# Side-chain changes in a minibinder against an archaeal NYN domain protein

The target is an NYN domain-containing protein from a Thermoproteota archaeon, possibly a single domain of it. The binder is a 63-residue minibinder with two helices. Nothing here is measured: all structures and effects on binding are computed predictions.

Target sequence: MGEEIAFFDVDVILCNHWLSSSRNDGVIESKKAKRRGYRTVIFSPLNERFYRSKIEQKLRAVGAEWDELVMRSSEDYGGNLELMGAKLKKEVDRGKVIEIHVSTNTKLRELVKIAPDAQFFLYADCALLRDKWGELTIKRGREW

Starting binder: SDPYPTTKAEAREAIAHYERALKRQTRIFKEAVKAGDKEKAEKALSKIKNILKPLAMFRRQLA

Predicted structure:
Amino acid sequence: MGEEIAFFDVDVILCNHWLSSSRNDGVIESKKAKRRGYRTVIFSPLNERFYRSKIEQKLRAVGAEWDELVMRSSEDYGGNLELMGAKLKKEVDRGKVIEIHVSTNTKLRELVKIAPDAQFFLYADCALLRDKWGELTIKRGREW
Amino acid sequence: SDPYPTTKAEAREAIAHYERALKRQTRIFKEAVKAGDKEKAEKALSKIKNILKPLAMFRRQLA
Repeated sequence: MGEEIAFFDVDVILCNHWLSSSRNDGVIESKKAKRRGYRTVIFSPLNERFYRSKIEQKLRAVGAEWDELVMRSSEDYGGNLELMGAKLKKEVDRGKVIEIHVSTNTKLRELVKIAPDAQFFLYADCALLRDKWGELTIKRGREW
Repeated sequence: SDPYPTTKAEAREAIAHYERALKRQTRIFKEAVKAGDKEKAEKALSKIKNILKPLAMFRRQLA
């Protein structure tokens, strides 16, 4: 019951601007989390009834690794950010969320409220962001 | 967030699903207004807004 969890916004792995020459840090980090022994959970806000298999196929095609794909149930009509927060809170109740991987500052700010002690990884176009000194922007949520 | 093309059969199923959801939330909204329950009415309107987007998208894919 004390599982260590890595939580991924699907948009850090399946980004619209990913080109064949571009590095996909989301795929790389999903593999690293699995090798560290974390339960890897990927979140998509798309309706699972209509999209689950399509998303699973794309995740396999890009080489991502995951234990669970968590999506919008077909009867959930709440907003995307609210849904993401609810799904993260469920993982916080299940185990210890170690890593959170997000694609926007808006998502980051909302999820910090739920899991302030997790390490947050911030991405643009499937690439981890770097500061002006070239260092990766990976910090505990409370430090953002 | 990635758009995934659907077949016409998938689009028809999705349209039926979201039309049923729209009818239900519209009924909930009307009943909440009649009862003076502002919070419930606002919640139903938010859900209606979130239903209309995918409904319009699937209708366009079918056309």

The target's site comprises helical residues R49, F50, Y51, K54, I55 and K58 and loop residues L46, N47, S74, E75, Y77, G78 and G79. At the start, binder Y4 reaches from a loop to target L46, Y51, K54, I55 and K58. The binder's first helix crosses target R49 and F50, and both helices meet target Y77. Each variant is made from the best design so far, called the current lead, and compared with it. All changes are in the binder.

(1) The A9E/P54A/A63Q variant is predicted to bind better than the starting design and becomes the current lead. None of these positions contacts the target steadily, before or after. Elsewhere, binder T6 settles against target Y51, while binder Y4, H17 and Y18 lose contacts with target K54, Y77 and F50, respectively. These shifts do not explain the gain. Removing a proline may steady the second helix, but that change is not tested alone.

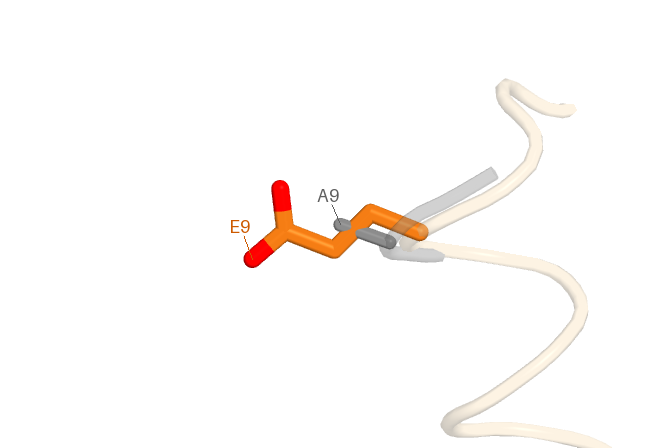
The A9E change, with the old side chain gray and the new one orange; target residues, blue in other close-ups, are too distant to appear. In every panel, a dashed line is a polar contact in that particular model; the text follows the consensus of the predictions, so the two can differ.

(2) For binding to the target, E10D is predicted to be harmful, so E10 stays. Either acid on the first helix forms a salt bridge with target K54. Aspartate is one methylene shorter and may reach the lysine with poorer geometry, although the contacts themselves show no difference.

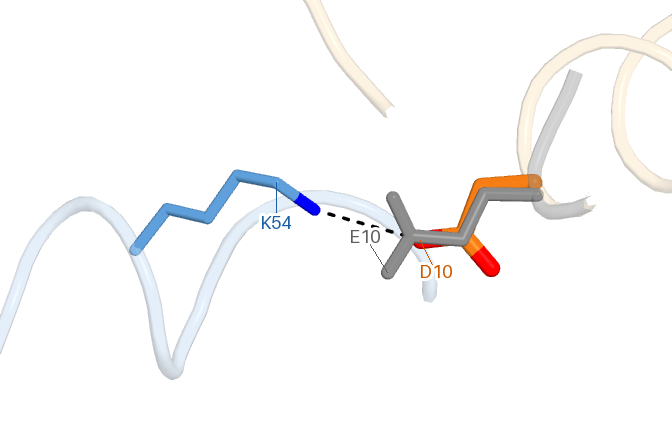
The E10D change beside target K54.

(3) H17T is expected to weaken the complex greatly and is discarded. On the first helix, binder H17 lies against target F50 and S74 and hydrogen-bonds to target R49 and the S74 backbone. Threonine only grazes R49 and F50, and is probably too short to span this region. A close approach between two positive residues, binder R20 and target R49, also disappears, evidently without making up the loss.

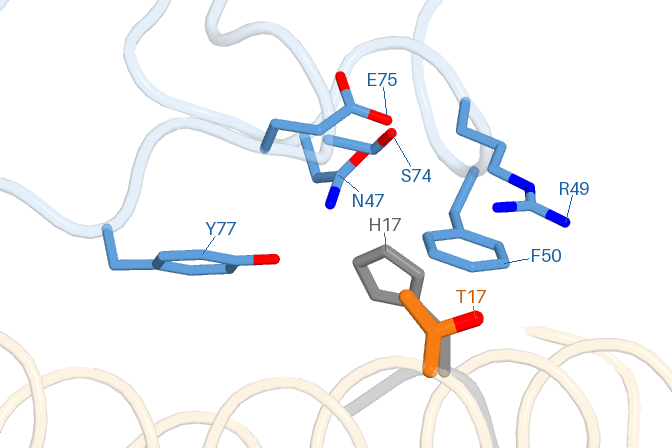
The H17T change among target R49, F50, S74 and Y77.

(4) The prediction for F58R is reduced binding, and the current lead stands. Binder F58, on the second helix, rests against target Y51; arginine keeps that contact and adds a hydrogen bond. Hydrogen bonds also appear elsewhere, to target K54 and Y77, while binder T6 leaves target Y51. An aromatic neighbor may suit this tyrosine better than a flexible, charged one.

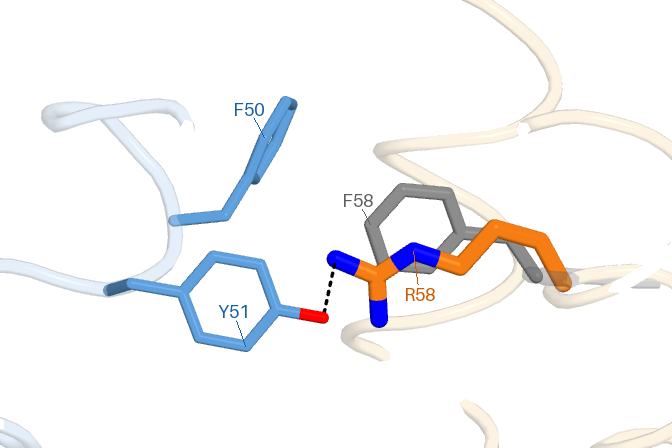
The F58R change near target F50 and Y51.

(5) Set against the current lead, Y4H/H17F/K47E is judged far worse in predicted binding and is dropped. The changes affect the loop contact around target Y51, the hydrogen bonds to target R49 and S74, and the packing against target Y77 all at once. The variant cannot be placed reliably on the target, so its contacts are unknown and no single change can be blamed.

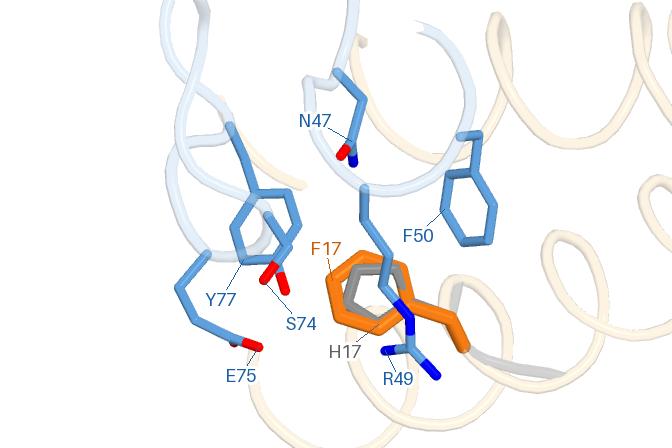
The H17F change near target R49, F50, S74 and Y77, with the variant laid onto the earlier design's pose.

(6) E13A/A14W is computed to be very harmful to binding and is not kept. In the current lead, binder E13 forms a salt bridge with target R49, and both E13 and A14 touch target F50 from the first helix. No trustworthy arrangement emerges for the variant. Alanine cannot form the bridge, and tryptophan may be too large for the space beside F50; either could contribute.

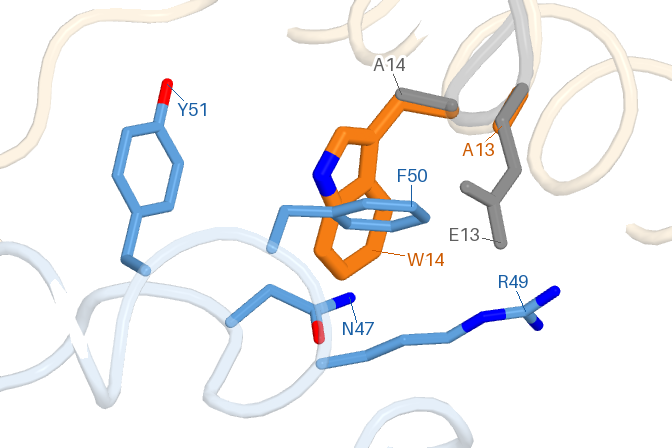
The E13A/A14W changes near target R49 and F50, with the variant superimposed on the earlier design's pose.

(7) A21G/F58K is expected to leave the complex much weaker and is rejected. Binder A21 sits against target Y77, which glycine hardly reaches, and glycine may also loosen the first helix. Lysine at binder position 58 trades packing against target Y51 for a hydrogen bond, and binder D2 gains one to the same tyrosine. As with F58R, polar contacts seem a poor substitute for the ring, though the two changes are not separated here.

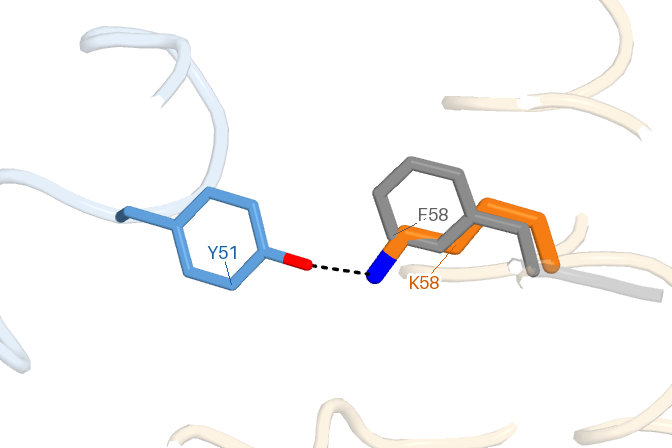
The F58K change beside target Y51.

(8) For K47L, the predicted effect on binding is negligible, and K47 is retained. Lysine and leucine both lie against target Y77 from the second helix. This suggests that the contact uses the hydrocarbon part of the side chain and has little need of the charge.

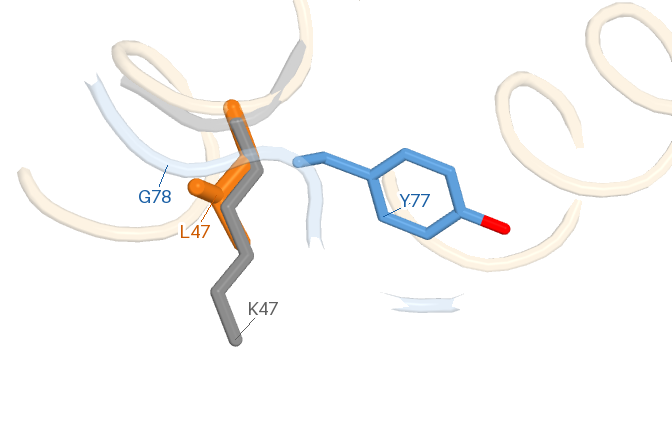
The K47L change beside target Y77 and G78.

(9) The E10Q/E13F/I51L variant compares very poorly with the current lead in modelled binding and is set aside. It removes the acids that pair with target K54 and R49 and reshapes a side chain touching target Y77. Its position on the target is uncertain. Lost charge complementarity is a plausible cause, but a contribution from I51L cannot be excluded.

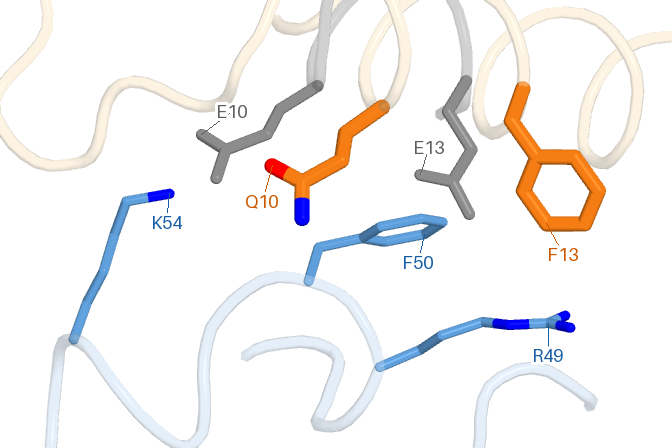
The E10Q/E13F changes with target R49, F50 and K54.

(10) On its own, H17F is predicted to be detrimental to binding, so histidine remains. Phenylalanine fits against target R49, F50 and S74 but cannot make histidine's hydrogen bonds. The loss is smaller than with threonine, which suggests that both the bulk of the ring and its polar nitrogens matter. It is also smaller than in variant 5, implying that one or both of the other changes there add to the damage.

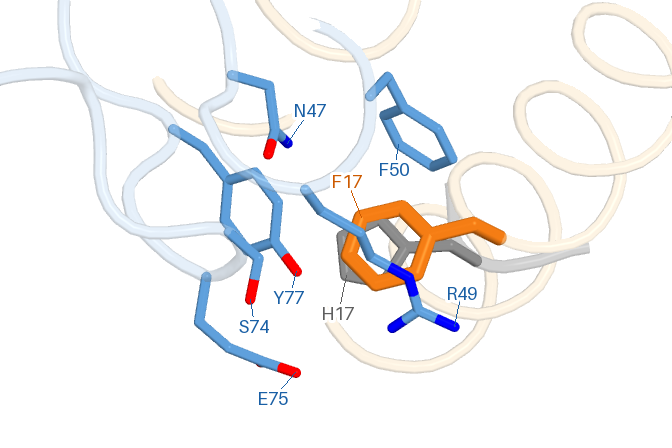
The H17F change among target R49, F50, S74 and Y77.

(11) E13Y/Y18M is expected to weaken the complex severely and is not carried forward. Binder Y18, on the first helix, hydrogen-bonds to target N47 and leans on target Y77. Methionine has neither its hydroxyl nor its ring, and the salt bridge from binder E13 to target R49 is again removed. Without a dependable placement for the variant, these effects cannot be told apart.

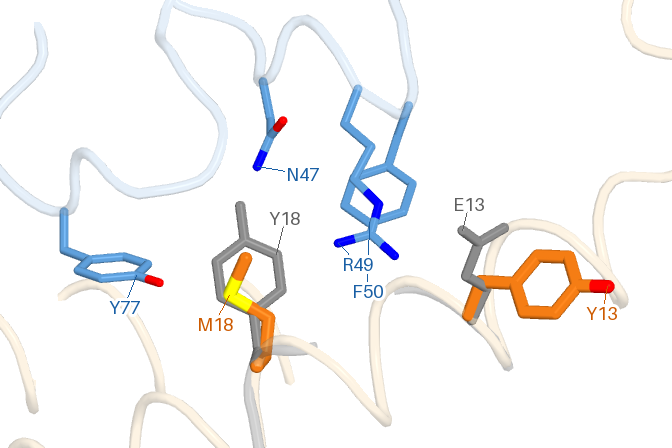
The E13Y/Y18M changes near target N47, R49, F50 and Y77, with the variant overlaid on the earlier design's pose.

(12) The prediction for T6F is enhanced binding, and this variant becomes the current lead. Threonine in the binder's loop touches only target Y51, whereas phenylalanine meets target F50, Y51 and K54. The larger ring probably covers the two aromatics and the lysine's hydrocarbon stem more fully. Target K54 also gains packing from binder Y4 and a hydrogen bond from the binder P5 backbone, while binder H17 regains its hydrogen bond to target Y77.

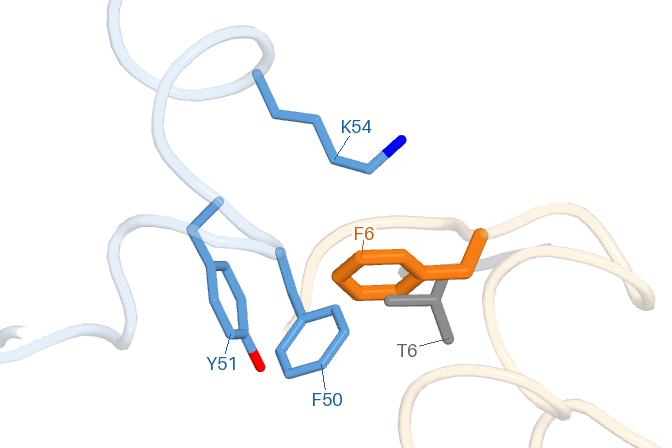
The T6F change with target F50, Y51 and K54.

(13) Compared with the current lead, P5G/Q61L is judged better in predicted binding and takes its place. The backbone of binder P5 hydrogen-bonds to target K54, which glycine only brushes, and binder position 61 has no lasting target contact in either form. The contacts therefore do not explain the gain. Glycine might let the loop relax between its aromatic residues, or leucine might stabilize the second helix.

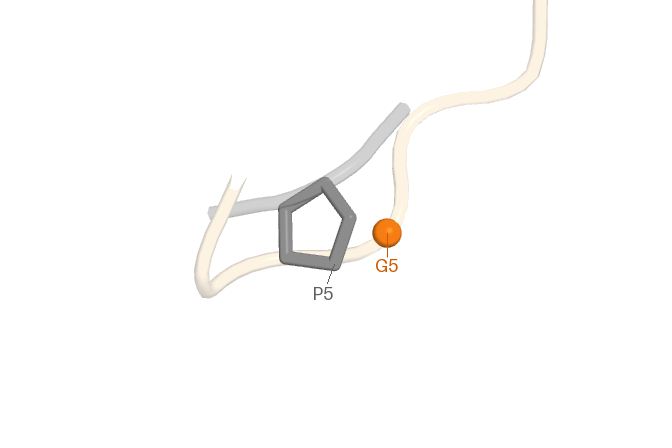
The P5G change, with no target residue near enough to be drawn.

(14) For binding to the target, Y4H is computed to be unfavorable, so Y4 stays. The tyrosine lies against target L46, Y51, K54, I55 and K58, and its backbone hydrogen-bonds to K54. Histidine retains only the contact with Y51. Its smaller, more polar ring appears less suited to this broad patch of nonpolar side chains and lysine stems.

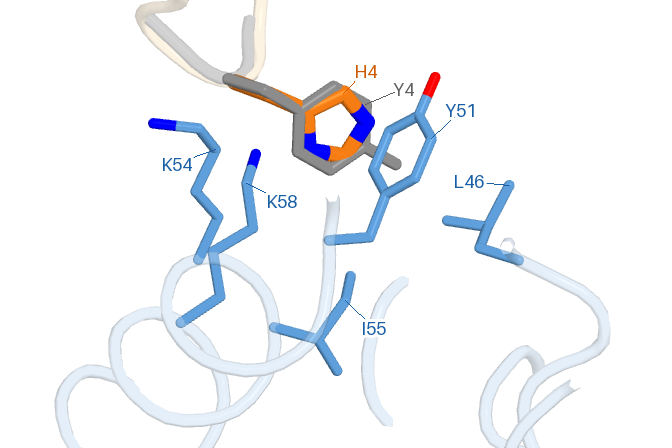
The Y4H change among target L46, Y51, K54, I55 and K58.

(15) F6G/E10R/I51G is expected to destabilize the complex greatly and is discarded. The glycines remove side chains that meet target F50, Y51, K54 and Y77, and arginine puts a positive charge where target K54 had an acidic partner. Any of these could be costly, but the variant has no reliable bound structure from which to judge.

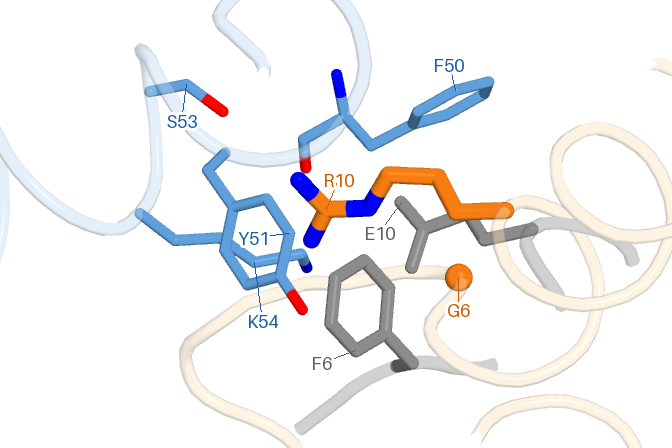
The F6G/E10R changes near target F50, Y51 and K54, with the variant laid onto the earlier design's pose.

(16) For Y4F/F6Y/R24A, the prediction is sharply reduced binding, and the current lead is unchanged. Binder F4 keeps the contacts of Y4, binder Y6 keeps those of F6 while adding a hydrogen bond to the target F50 backbone, and binder position 24 has no steady contact either way. The contacts leave the loss unexplained. Burying a hydroxyl at position 6 may carry a cost, or R24 may help indirectly.

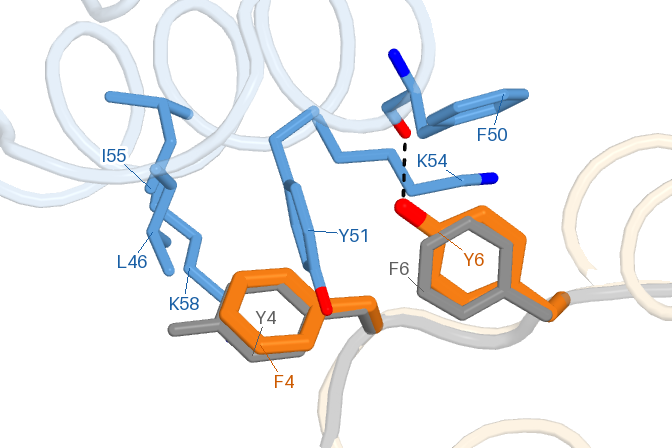
The Y4F/F6Y changes with target L46, F50, Y51, K54, I55 and K58.

(17) The P3D/Y4F variant is judged about equal to the current lead in predicted binding and is not adopted. Binder position 3 hydrogen-bonds to target K58 through its backbone with either side chain, and F4 again reproduces the contacts of Y4. The hydroxyl at position 4 thus seems dispensable. This points toward F6Y or R24A in variant 16, although Y4F is not tested alone.

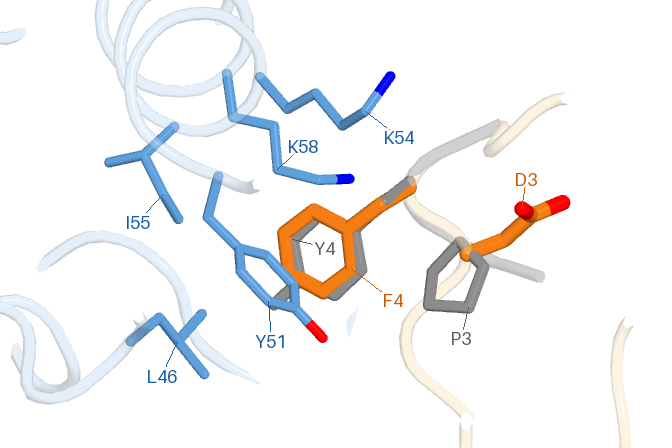
The P3D/Y4F changes with target L46, Y51, K54, I55 and K58.

(18) F6M/R20N/N50F is predicted to harm binding and is rejected. Binder M6 touches only target Y51, giving up target F50 and K54, while R20N removes a positive charge near target R49. Phenylalanine at binder position 50 lies against target R72 and Y77 but loses asparagine's hydrogen bond to the Y77 backbone. Binder R24 gains a hydrogen bond to target Y77 as binder H17 loses one, and binder Y18 leaves target F50. The losses may outweigh the gains, but no change is isolated.

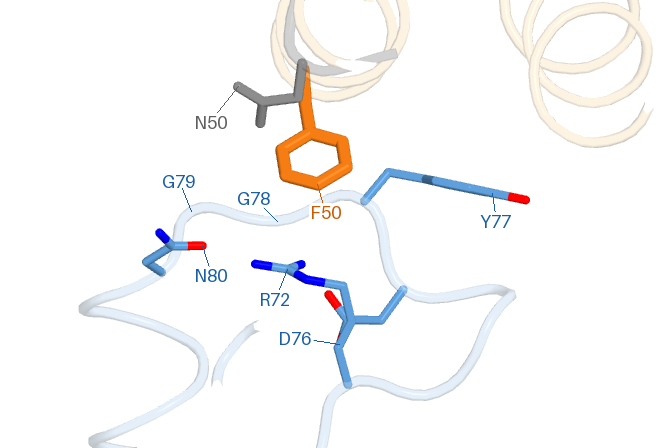
The N50F change near target R72, Y77 and G78.

The best design overall is variant 13, which carries P5G/T6F/A9E/P54A/Q61L/A63Q. It is predicted to bind far better than the starting design, and its interface is modelled with confidence.

Final binder: SDPYGFTKEEAREAIAHYERALKRQTRIFKEAVKAGDKEKAEKALSKIKNILKALAMFRRLLQ

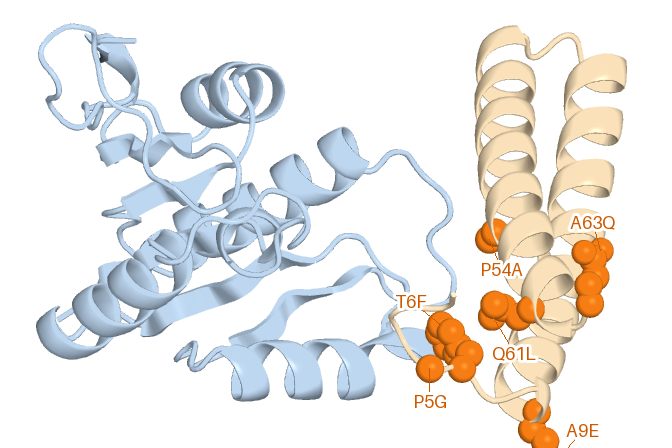
The whole final complex, with the target pale blue, the binder pale orange and the side chains that differ from the start as orange spheres.

Against this target, the predictions favor aromatic cover of the surface around target F50, Y51 and K54. Binder position 4 appears to accept tyrosine or phenylalanine, but does worse with histidine. Phenylalanine is preferred at binder position 6, where it gives the only gain traced to a single change, and at position 58, where the variants with a positive side chain fare worse.

The favored polar contacts are specific. Glutamate at binder position 10 suits target K54 better than aspartate does, and histidine at position 17 combines packing with hydrogen bonds to target R49, S74 and Y77. Around target Y77, the best design keeps binder Y18, A21, N50 and I51, all altered only in combinations, while position 47 tolerates lysine or leucine. Binder A14 provides a small side chain against target F50. Every variant replacing binder E13 does far worse, although each carries other changes and E13 has no steady contact in the final complex.

The predictions argue against removing the acids that face this basic site, cutting contact residues back to glycine, and giving up an aromatic ring for an extra hydrogen bond. They also favor attention to positions with little target contact, since both improving combinations act there, each replacing a proline among its changes.